# Reading a nanobody interface one substitution at a time

The target is a putative PIN-family toxin component of a toxin-antitoxin system from Actinomycetota.

Target sequence: MTRAVLDPNVLISAFISQRGSSPDRIVRAWREGAFELVVSPKLLAELTEVLDRPKFRRQSADGRASAYVRTLAAGASRHGDPPDPPPVSPDADDDYLFALARAAGADAVVSGDQHLTGLAAPSPPVLTPRQFLERLQRARP

Starting nanobody, with residues in both chains numbered sequentially as shown: QVQLQESGGGLVQAGGSLRLSCAASGSLSDSTVVGWYRQAPGKQREFVAISVLGIPVYAGSVKGRFTISRDNAKNTVYLQMNSLEPEDTAVYYCNVATRSGSYWGQGTQVTVSA

Predicted complex (target, then binder):
Amino acid sequence: MTRAVLDPNVLISAFISQRGSSPDRIVRAWREGAFELVVSPKLLAELTEVLDRPKFRRQSADGRASAYVRTLAAGASRHGDPPDPPPVSPDADDDYLFALARAAGADAVVSGDQHLTGLAAPSPPVLTPRQFLERLQRARP
Amino acid sequence: QVQLQESGGGLVQAGGSLRLSCAASGSLSDSTVVGWYRQAPGKQREFVAISVLGIPVYAGSVKGRFTISRDNAKNTVYLQMNSLEPEDTAVYYCNVATRSGSYWGQGTQVTVSA
Repeated sequence: MTRAVLDPNVLISAFISQRGSSPDRIVRAWREGAFELVVSPKLLAELTEVLDRPKFRRQSADGRASAYVRTLAAGASRHGDPPDPPPVSPDADDDYLFALARAAGADAVVSGDQHLTGLAAPSPPVLTPRQFLERLQRARP
Repeated sequence: QVQLQESGGGLVQAGGSLRLSCAASGSLSDSTVVGWYRQAPGKQREFVAISVLGIPVYAGSVKGRFTISRDNAKNTVYLQMNSLEPEDTAVYYCNVATRSGSYWGQGTQVTVSA
């Protein structure tokens, strides 16, 4: 089964976007058991902090943001954050995603961020949301 | 940067209880993810419990026996462990995570004898 770390921005986009977007389709595929989603405490903390911001207040009303985070925390593969992530990205705040992915044996980090998609030879590779969906379609039995 | 100090570990007979504490050097906020992990000799560190937005999530092997809680006024995270079994024997690590980092304590030994 494919195993992936999703950039928090992909998870946020899935929460706020219209149905049918690539992020939405990825999270739907996860709920249907198409791949194993890897999360960590830092990833979840980043997600909760961002969703608490005023610009997301409307989308977070009625406890939907809390329910979304609960669903991710309970249903995803929970791994501890490796200490001292090696530098791999122009933005050091993203380095932990690669340390997590390597420790968890993930096949990919999924992101639309040009800082990540532009890396020369990341390990594991970075896939855009569309590229990841295409990979999941090829892996179907 | 958050420094963590665990306490409350020790030797206990099967069926017994222990309460672990984890004192944090900085303020804990509602968005702070707190948790407990454990590592038995020769095994990888494994998930025990986390609290995300006040919602606890437990490993299946401890659900119903362990309770995570926190006291933000004291900057302290707790793990109440009831009905302990020998397979719960491990070093237990406190974890606190924010957007800026994920921090670990040094661990406290829990040993459950038959």

Everything said here about binding, good or bad, comes from computed structure models; none of it has been measured.

## 1. R99→Y

How's binding affected by R99→Y? In the parent, R99 sits in CDR3. Its backbone hydrogen-bonds to the target's K42, while its side chain lies against E46 and E49 and forms salt bridges with both. The target's R53, a like charge, is also close by.

Negatively, according to the prediction: the variant ranks worse, and the parent stays. Y99 keeps the backbone hydrogen bond and still rests against both glutamates, but the salt bridges are gone. Elsewhere, the binder loses S31's backbone hydrogen bond to T48 and N95's contact with P41. Probably an uncharged ring can fill the space beside two acids without replacing the attraction of a positive charge.

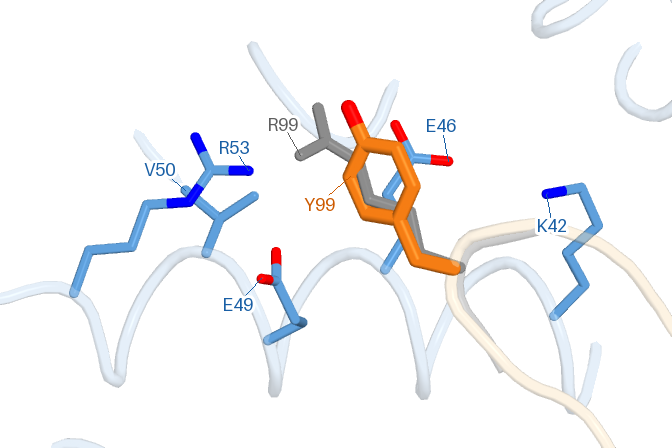
Close-up of R99→Y, with the old side chain in gray, the new one in orange and the target's K42, E46, E49, V50 and R53 in blue. These views use one predicted model apiece and draw its polar contacts as dashes; the discussion ignores those that don't recur across predictions.

## 2. T98→L

Assess whether T98→L damages binding to the target. T98 is the CDR3 neighbor of R99, and it makes only marginal contact with the target's K42 and A45.

It does; predicted binding suffers, and the parent is kept. L98 has the same faint contacts with K42 and A45, so the local picture doesn't account for the drop. The one recorded loss is at a distance: S31's backbone no longer hydrogen-bonds to T48. One possible reason is that a greasy side chain gains little at a spot where it finds so little to cover.

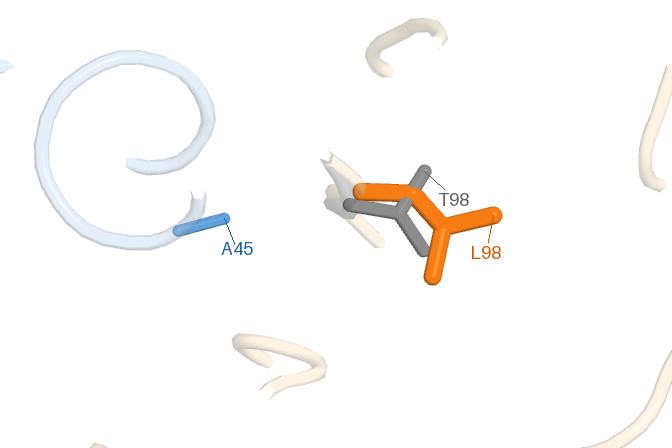
Close-up of T98→L near the target's A45.

## 3. A97→P

Can the A97→P variant out-bind the parent? A97 is a small CDR3 residue whose methyl group sits against the target's P41.

No, it falls far short in the prediction, so the parent is unchanged. The model offers no trustworthy placement for P97, which means there are no new contacts to interpret. Proline is both bulkier and stiffer than alanine, and either property could upset a tightly fitted loop.

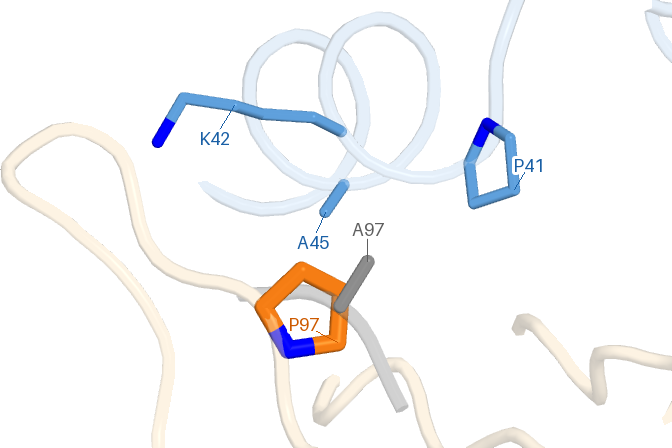
Close-up of A97→P, with the target's P41, K42 and A45.

## 4. R99→Q

How does R99→Q change affinity for the target? This step returns to the arginine that pairs with the target's E46 and E49, and tries a side chain that is polar but neutral.

It probably lowers it, and by a large margin; the parent stands. Q99's backbone hydrogen-bonds to K42 and now to E49 as well, yet its side chain touches only E49, and both salt bridges are missing. Tyrosine and glutamine differ in shape and polarity, but both lack the positive charge, so that charge is the likeliest thing being missed.

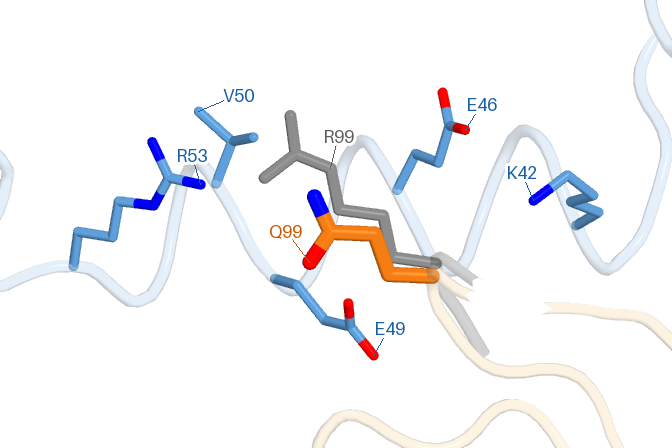
Close-up of R99→Q, with the target's K42, E46, E49, V50 and R53.

## 5. G101→E

How's binding affected by G101→E? G101 lies further along CDR3 and, having no side chain, only grazes the target's K42.

Negatively, and strongly so in the prediction. The parent carries on. An acid near a lysine sounds attractive, but the model finds no reliable position for E101, so no such pairing can be claimed. A likely reason is size: replacing glycine with a long side chain asks for room and restricts the backbone.

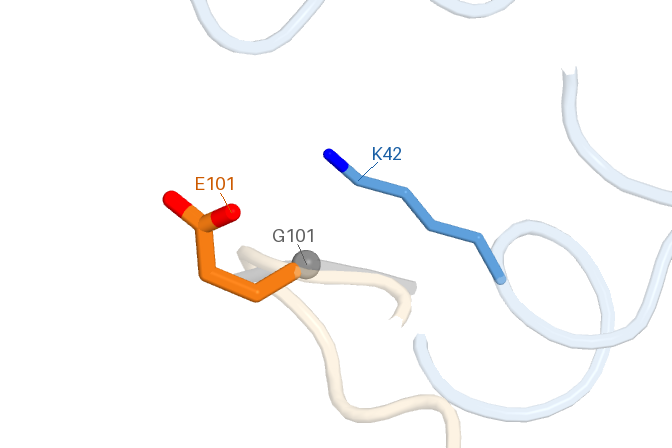
Close-up of G101→E beside the target's K42.

## 6. A97→I

Assess whether A97→I damages binding to the target. The parent's A97 touches P41, a nonpolar partner that might seem to welcome a larger nonpolar side chain.

It does; predicted binding suffers badly, and the parent remains. I97 has no dependable pose. Isoleucine is hydrophobic, like alanine, so greasiness is not the obvious problem. Bulk is the better guess, and it would fit the proline result at this position too.

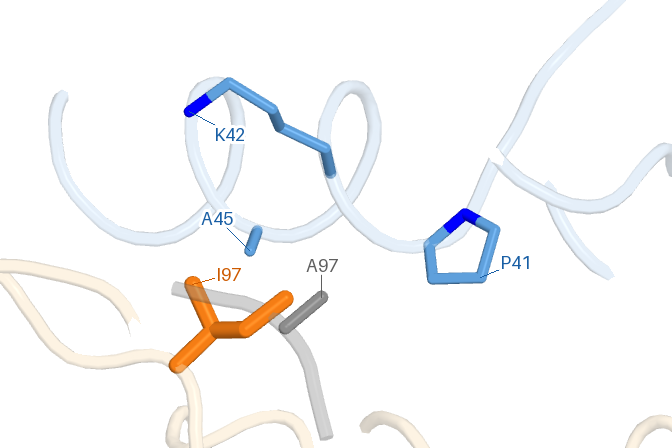
Close-up of A97→I, with the target's P41, K42 and A45.

## 7. V57→E

Can the V57→E variant out-bind the parent? V57 is in CDR2, where it lies against the target's A73, A74 and R78.

Yes, it can, by the model's reckoning, and V57→E becomes part of the new parent. The gain comes despite fewer contacts: E57 touches only A74, S31's backbone hydrogen bond to T48 disappears, and L53 lets go of V69. No salt bridge is modeled, so the contacts don't explain the improvement. A negative charge in the neighborhood of the target's R78 may still help through longer-range attraction.

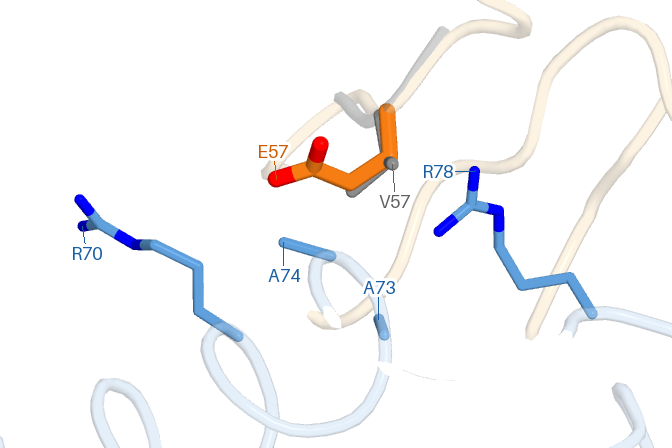
Close-up of V57→E, with the target's R70, A73, A74 and R78.

## 8. I50→L

How does I50→L change affinity for the target? I50, at the start of CDR2, makes slight contact with the target's P41, L44 and R78.

It probably leaves it unchanged, so the parent keeps its isoleucine. L50 settles more firmly against P41, but the predicted ranking hardly moves. The two side chains are equally greasy and nearly the same size, which likely makes them interchangeable here.

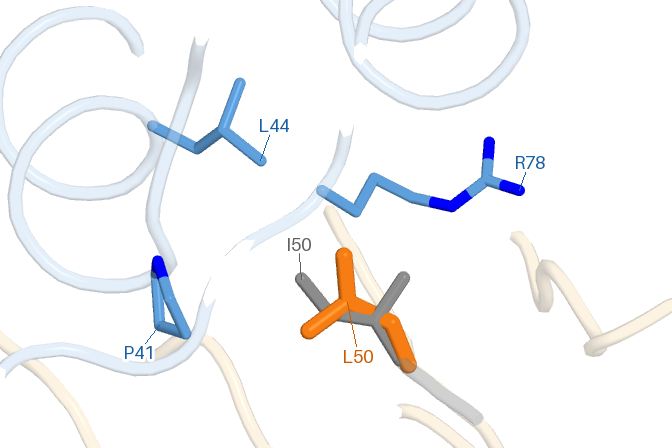
Close-up of I50→L, with the target's P41, L44 and R78.

## 9. V33→Y

How's binding affected by V33→Y? V33, in CDR1, nestles among the target's P41, L44 and A45, a small nonpolar cluster.

Negatively, with a large predicted loss, and the parent is retained. The model can't place Y33 with any confidence. Tyrosine is far larger than valine and brings a polar hydroxyl, so it is probably a poor fit for a space that a compact, greasy side chain already fills.

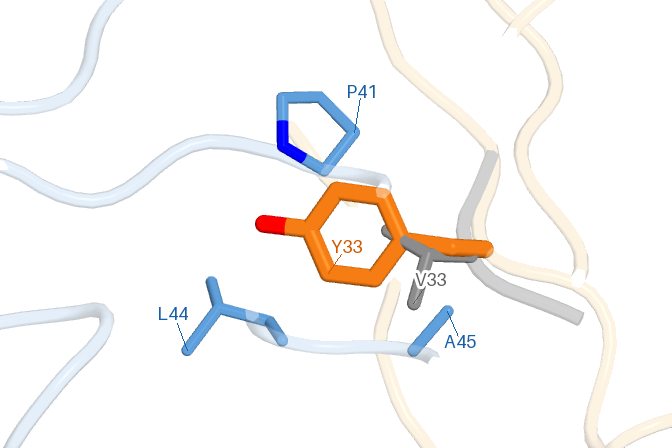
Close-up of V33→Y, with the target's P41, L44 and A45.

## 10. S31→G

Assess whether S31→G damages binding to the target. S31 is also in CDR1. In the current parent its contact is with the target's T48.

It doesn't; predicted binding is stable, and the parent goes forward as it was. G31 has only light contact with A45 and T48. Removing the side chain altogether costs next to nothing, which suggests that the serine was contributing little.

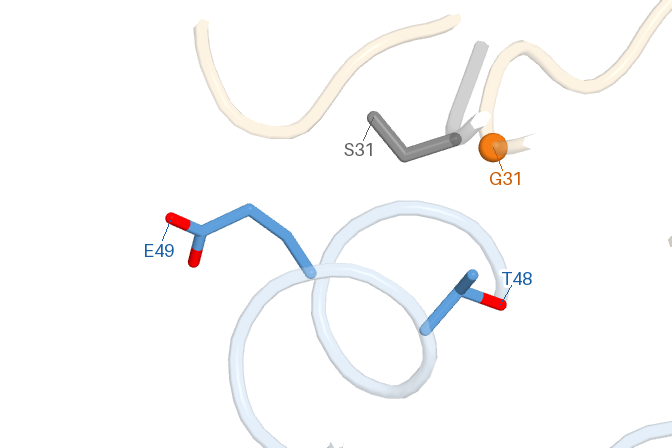
Close-up of S31→G, with the target's T48 and E49.

## 11. T98→N

Can the T98→N variant out-bind the parent? T98 in CDR3 still has only glancing contact with the target, now with K42, A45 and E49.

No, it ties in the prediction, and the parent keeps T98. N98 grazes the same three residues. Asparagine is polar, as threonine is, whereas the leucine tried earlier is not. Polarity may therefore be what this position tolerates, although the contacts alone don't prove it.

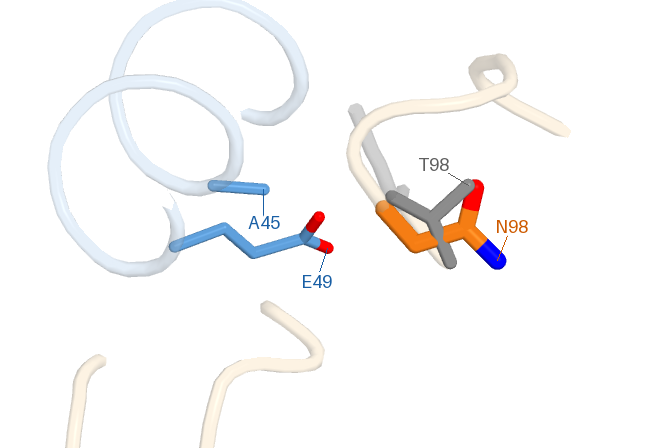
Close-up of T98→N, with the target's A45 and E49.

## 12. A97→K

How does A97→K change affinity for the target? In this parent, A97 rests against both P41 and K42 of the target.

It probably lowers it a great deal, so the alanine stays. K97 has no reliable pose. Like proline and isoleucine before it, lysine is larger than alanine, and size remains the explanation that covers all three. Here a second positive charge close to the target's K42 may add to the trouble.

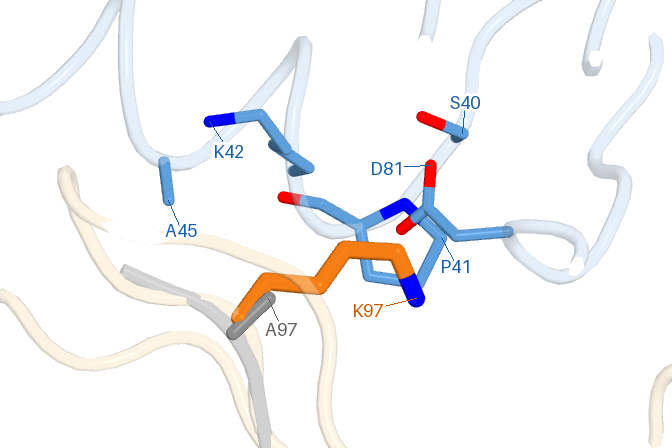
Close-up of A97→K, with the variant laid onto the earlier design's pose and the target's S40, P41, K42, A45 and D81.

## 13. S31→K

How's binding affected by S31→K? This is the CDR1 position where serine touches the target's T48 and where glycine made no real difference.

Positively, the model predicts, and S31→K joins V57→E in the new parent. K31 keeps the contact with T48, reaches D52 and forms a salt bridge with it. A long, positively charged side chain probably suits this spot because it can meet an acid that serine left untouched.

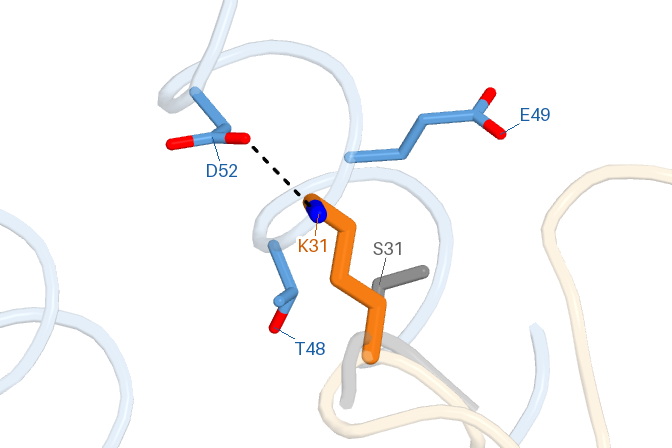
Close-up of S31→K, with the target's T48, E49 and D52.

## 14. S102→N

Assess whether S102→N damages binding to the target. S102, near the end of CDR3, lies against the target's D81 and hydrogen-bonds to it.

It does; predicted binding suffers, and the parent is unchanged. N102 still touches D81 and hydrogen-bonds to its backbone. Elsewhere, L53 gains V69 while N95 loses P41. Asparagine can also hydrogen-bond, so the likelier problem is that its larger side chain fits less comfortably than serine.

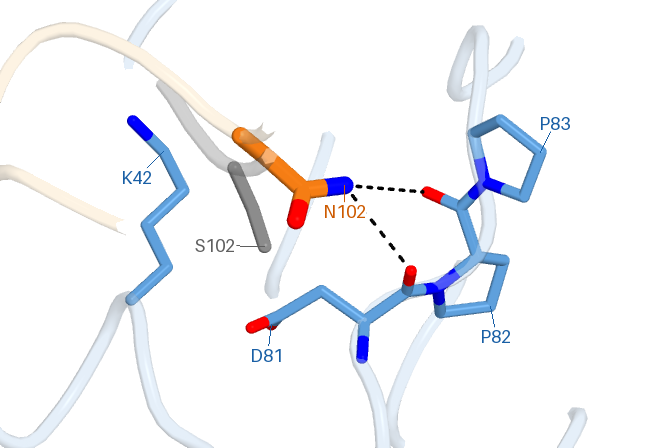
Close-up of S102→N, with the target's K42, D81, P82 and P83.

## 15. N95→F

Can the N95→F variant out-bind the parent? N95 opens CDR3 and sits against the target's P41.

No, it falls far short in the prediction, and the parent keeps N95. F95 still touches P41, but A97 loses its contact with K42. An aromatic ring beside a proline is often favorable, so the retained contact doesn't explain the result. The ring's bulk may disturb the loop around it.

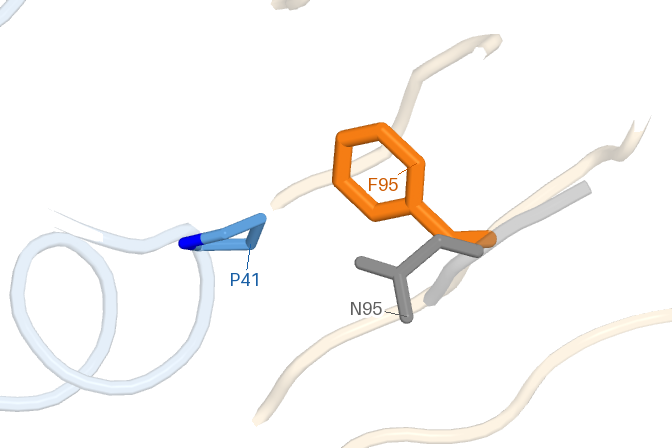
Close-up of N95→F beside the target's P41.

## 16. I55→L

How does I55→L change affinity for the target? I55, in CDR2, lies along the target's R70.

It probably leaves it unchanged, and the parent stays in place. L55 covers R70 just as isoleucine did. Around it, L53 gains V69, while I50 and N95 both lose P41. Swapping one greasy side chain for another of equal size seems to preserve what matters here.

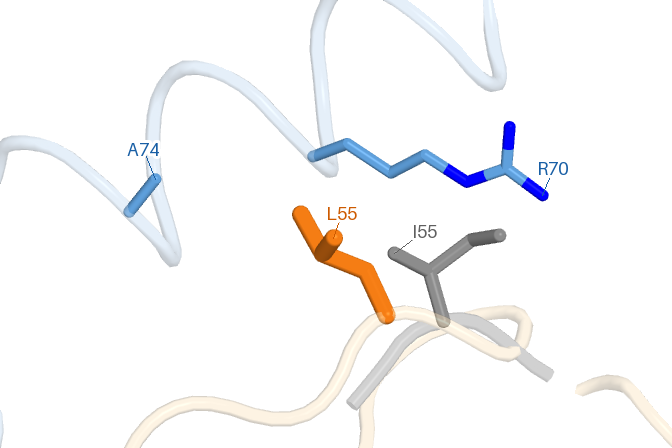
Close-up of I55→L, with the target's R70 and A74.

## 17. S102→G

How's binding affected by S102→G? The parent's S102 hydrogen-bonds to the target's D81 and rests against it.

Negatively, with a large predicted drop, so serine is kept. G102 has no lasting contact with the target, and A97 also loses K42. Glycine has no side chain with which to hydrogen-bond, which is probably why it fares worse here than asparagine did.

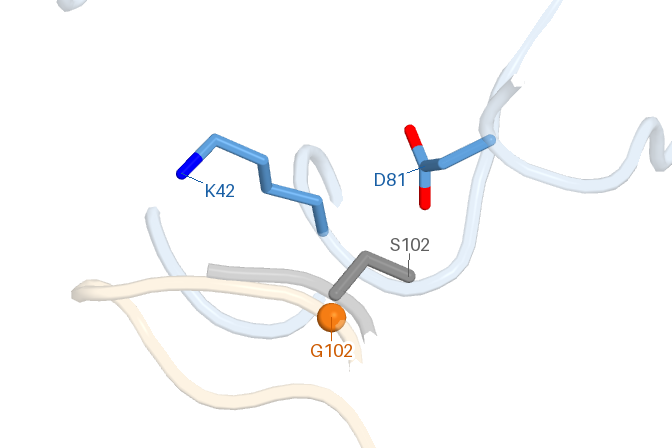
Close-up of S102→G, with the target's K42 and D81.

## The design that emerges

The overall best is the starting nanobody with S31→K + V57→E, and it is predicted to bind far better than the start.

Final nanobody: QVQLQESGGGLVQAGGSLRLSCAASGSLSDKTVVGWYRQAPGKQREFVAISVLGIPEYAGSVKGRFTISRDNAKNTVYLQMNSLEPEDTAVYYCNVATRSGSYWGQGTQVTVSA

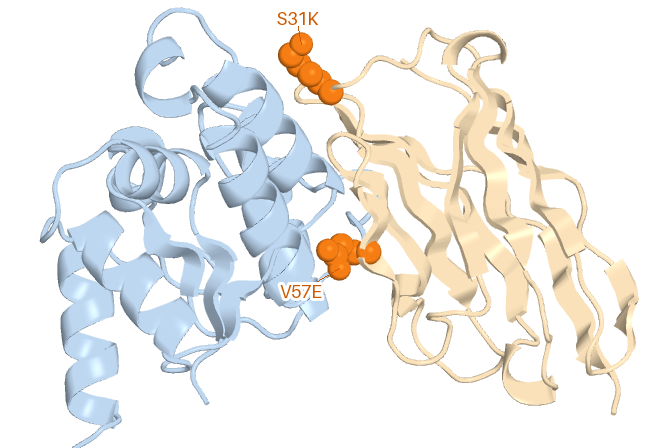
The whole final complex, with the target in pale blue, the binder in pale orange and the side chains that differ from the start as orange spheres.

## What this target wants from a binder

The predictions favor a compact, greasy center with well-placed charges around it. V33, I50, N95 and A97 gather at the target's P41, and space there looks tight. Position 97 favors alanine over three larger side chains, position 33 favors valine over tyrosine, and position 95 favors asparagine over phenylalanine. At 50 and 55, isoleucine and leucine serve about equally well.

Charge matters most clearly where it meets its opposite. Position 99 favors arginine, facing the target's E46 and E49, and neither neutral replacement keeps up. Position 31 favors lysine, which reaches D52; serine and glycine are roughly equal there. Position 57 favors glutamate over valine, though the reason is less certain because no salt bridge appears in the model.

Position 102 wants a small side chain that can hydrogen-bond to D81: serine is favored over asparagine, and glycine does worst. Position 98 accepts threonine or asparagine but not leucine, and position 101 favors glycine over glutamate.

What to avoid, then, is bulk in the CDR3 positions that sit close to the target, and the loss of the charge at 99. A new charge looks most promising at the edge of the interface, with an opposite charge on the target within reach.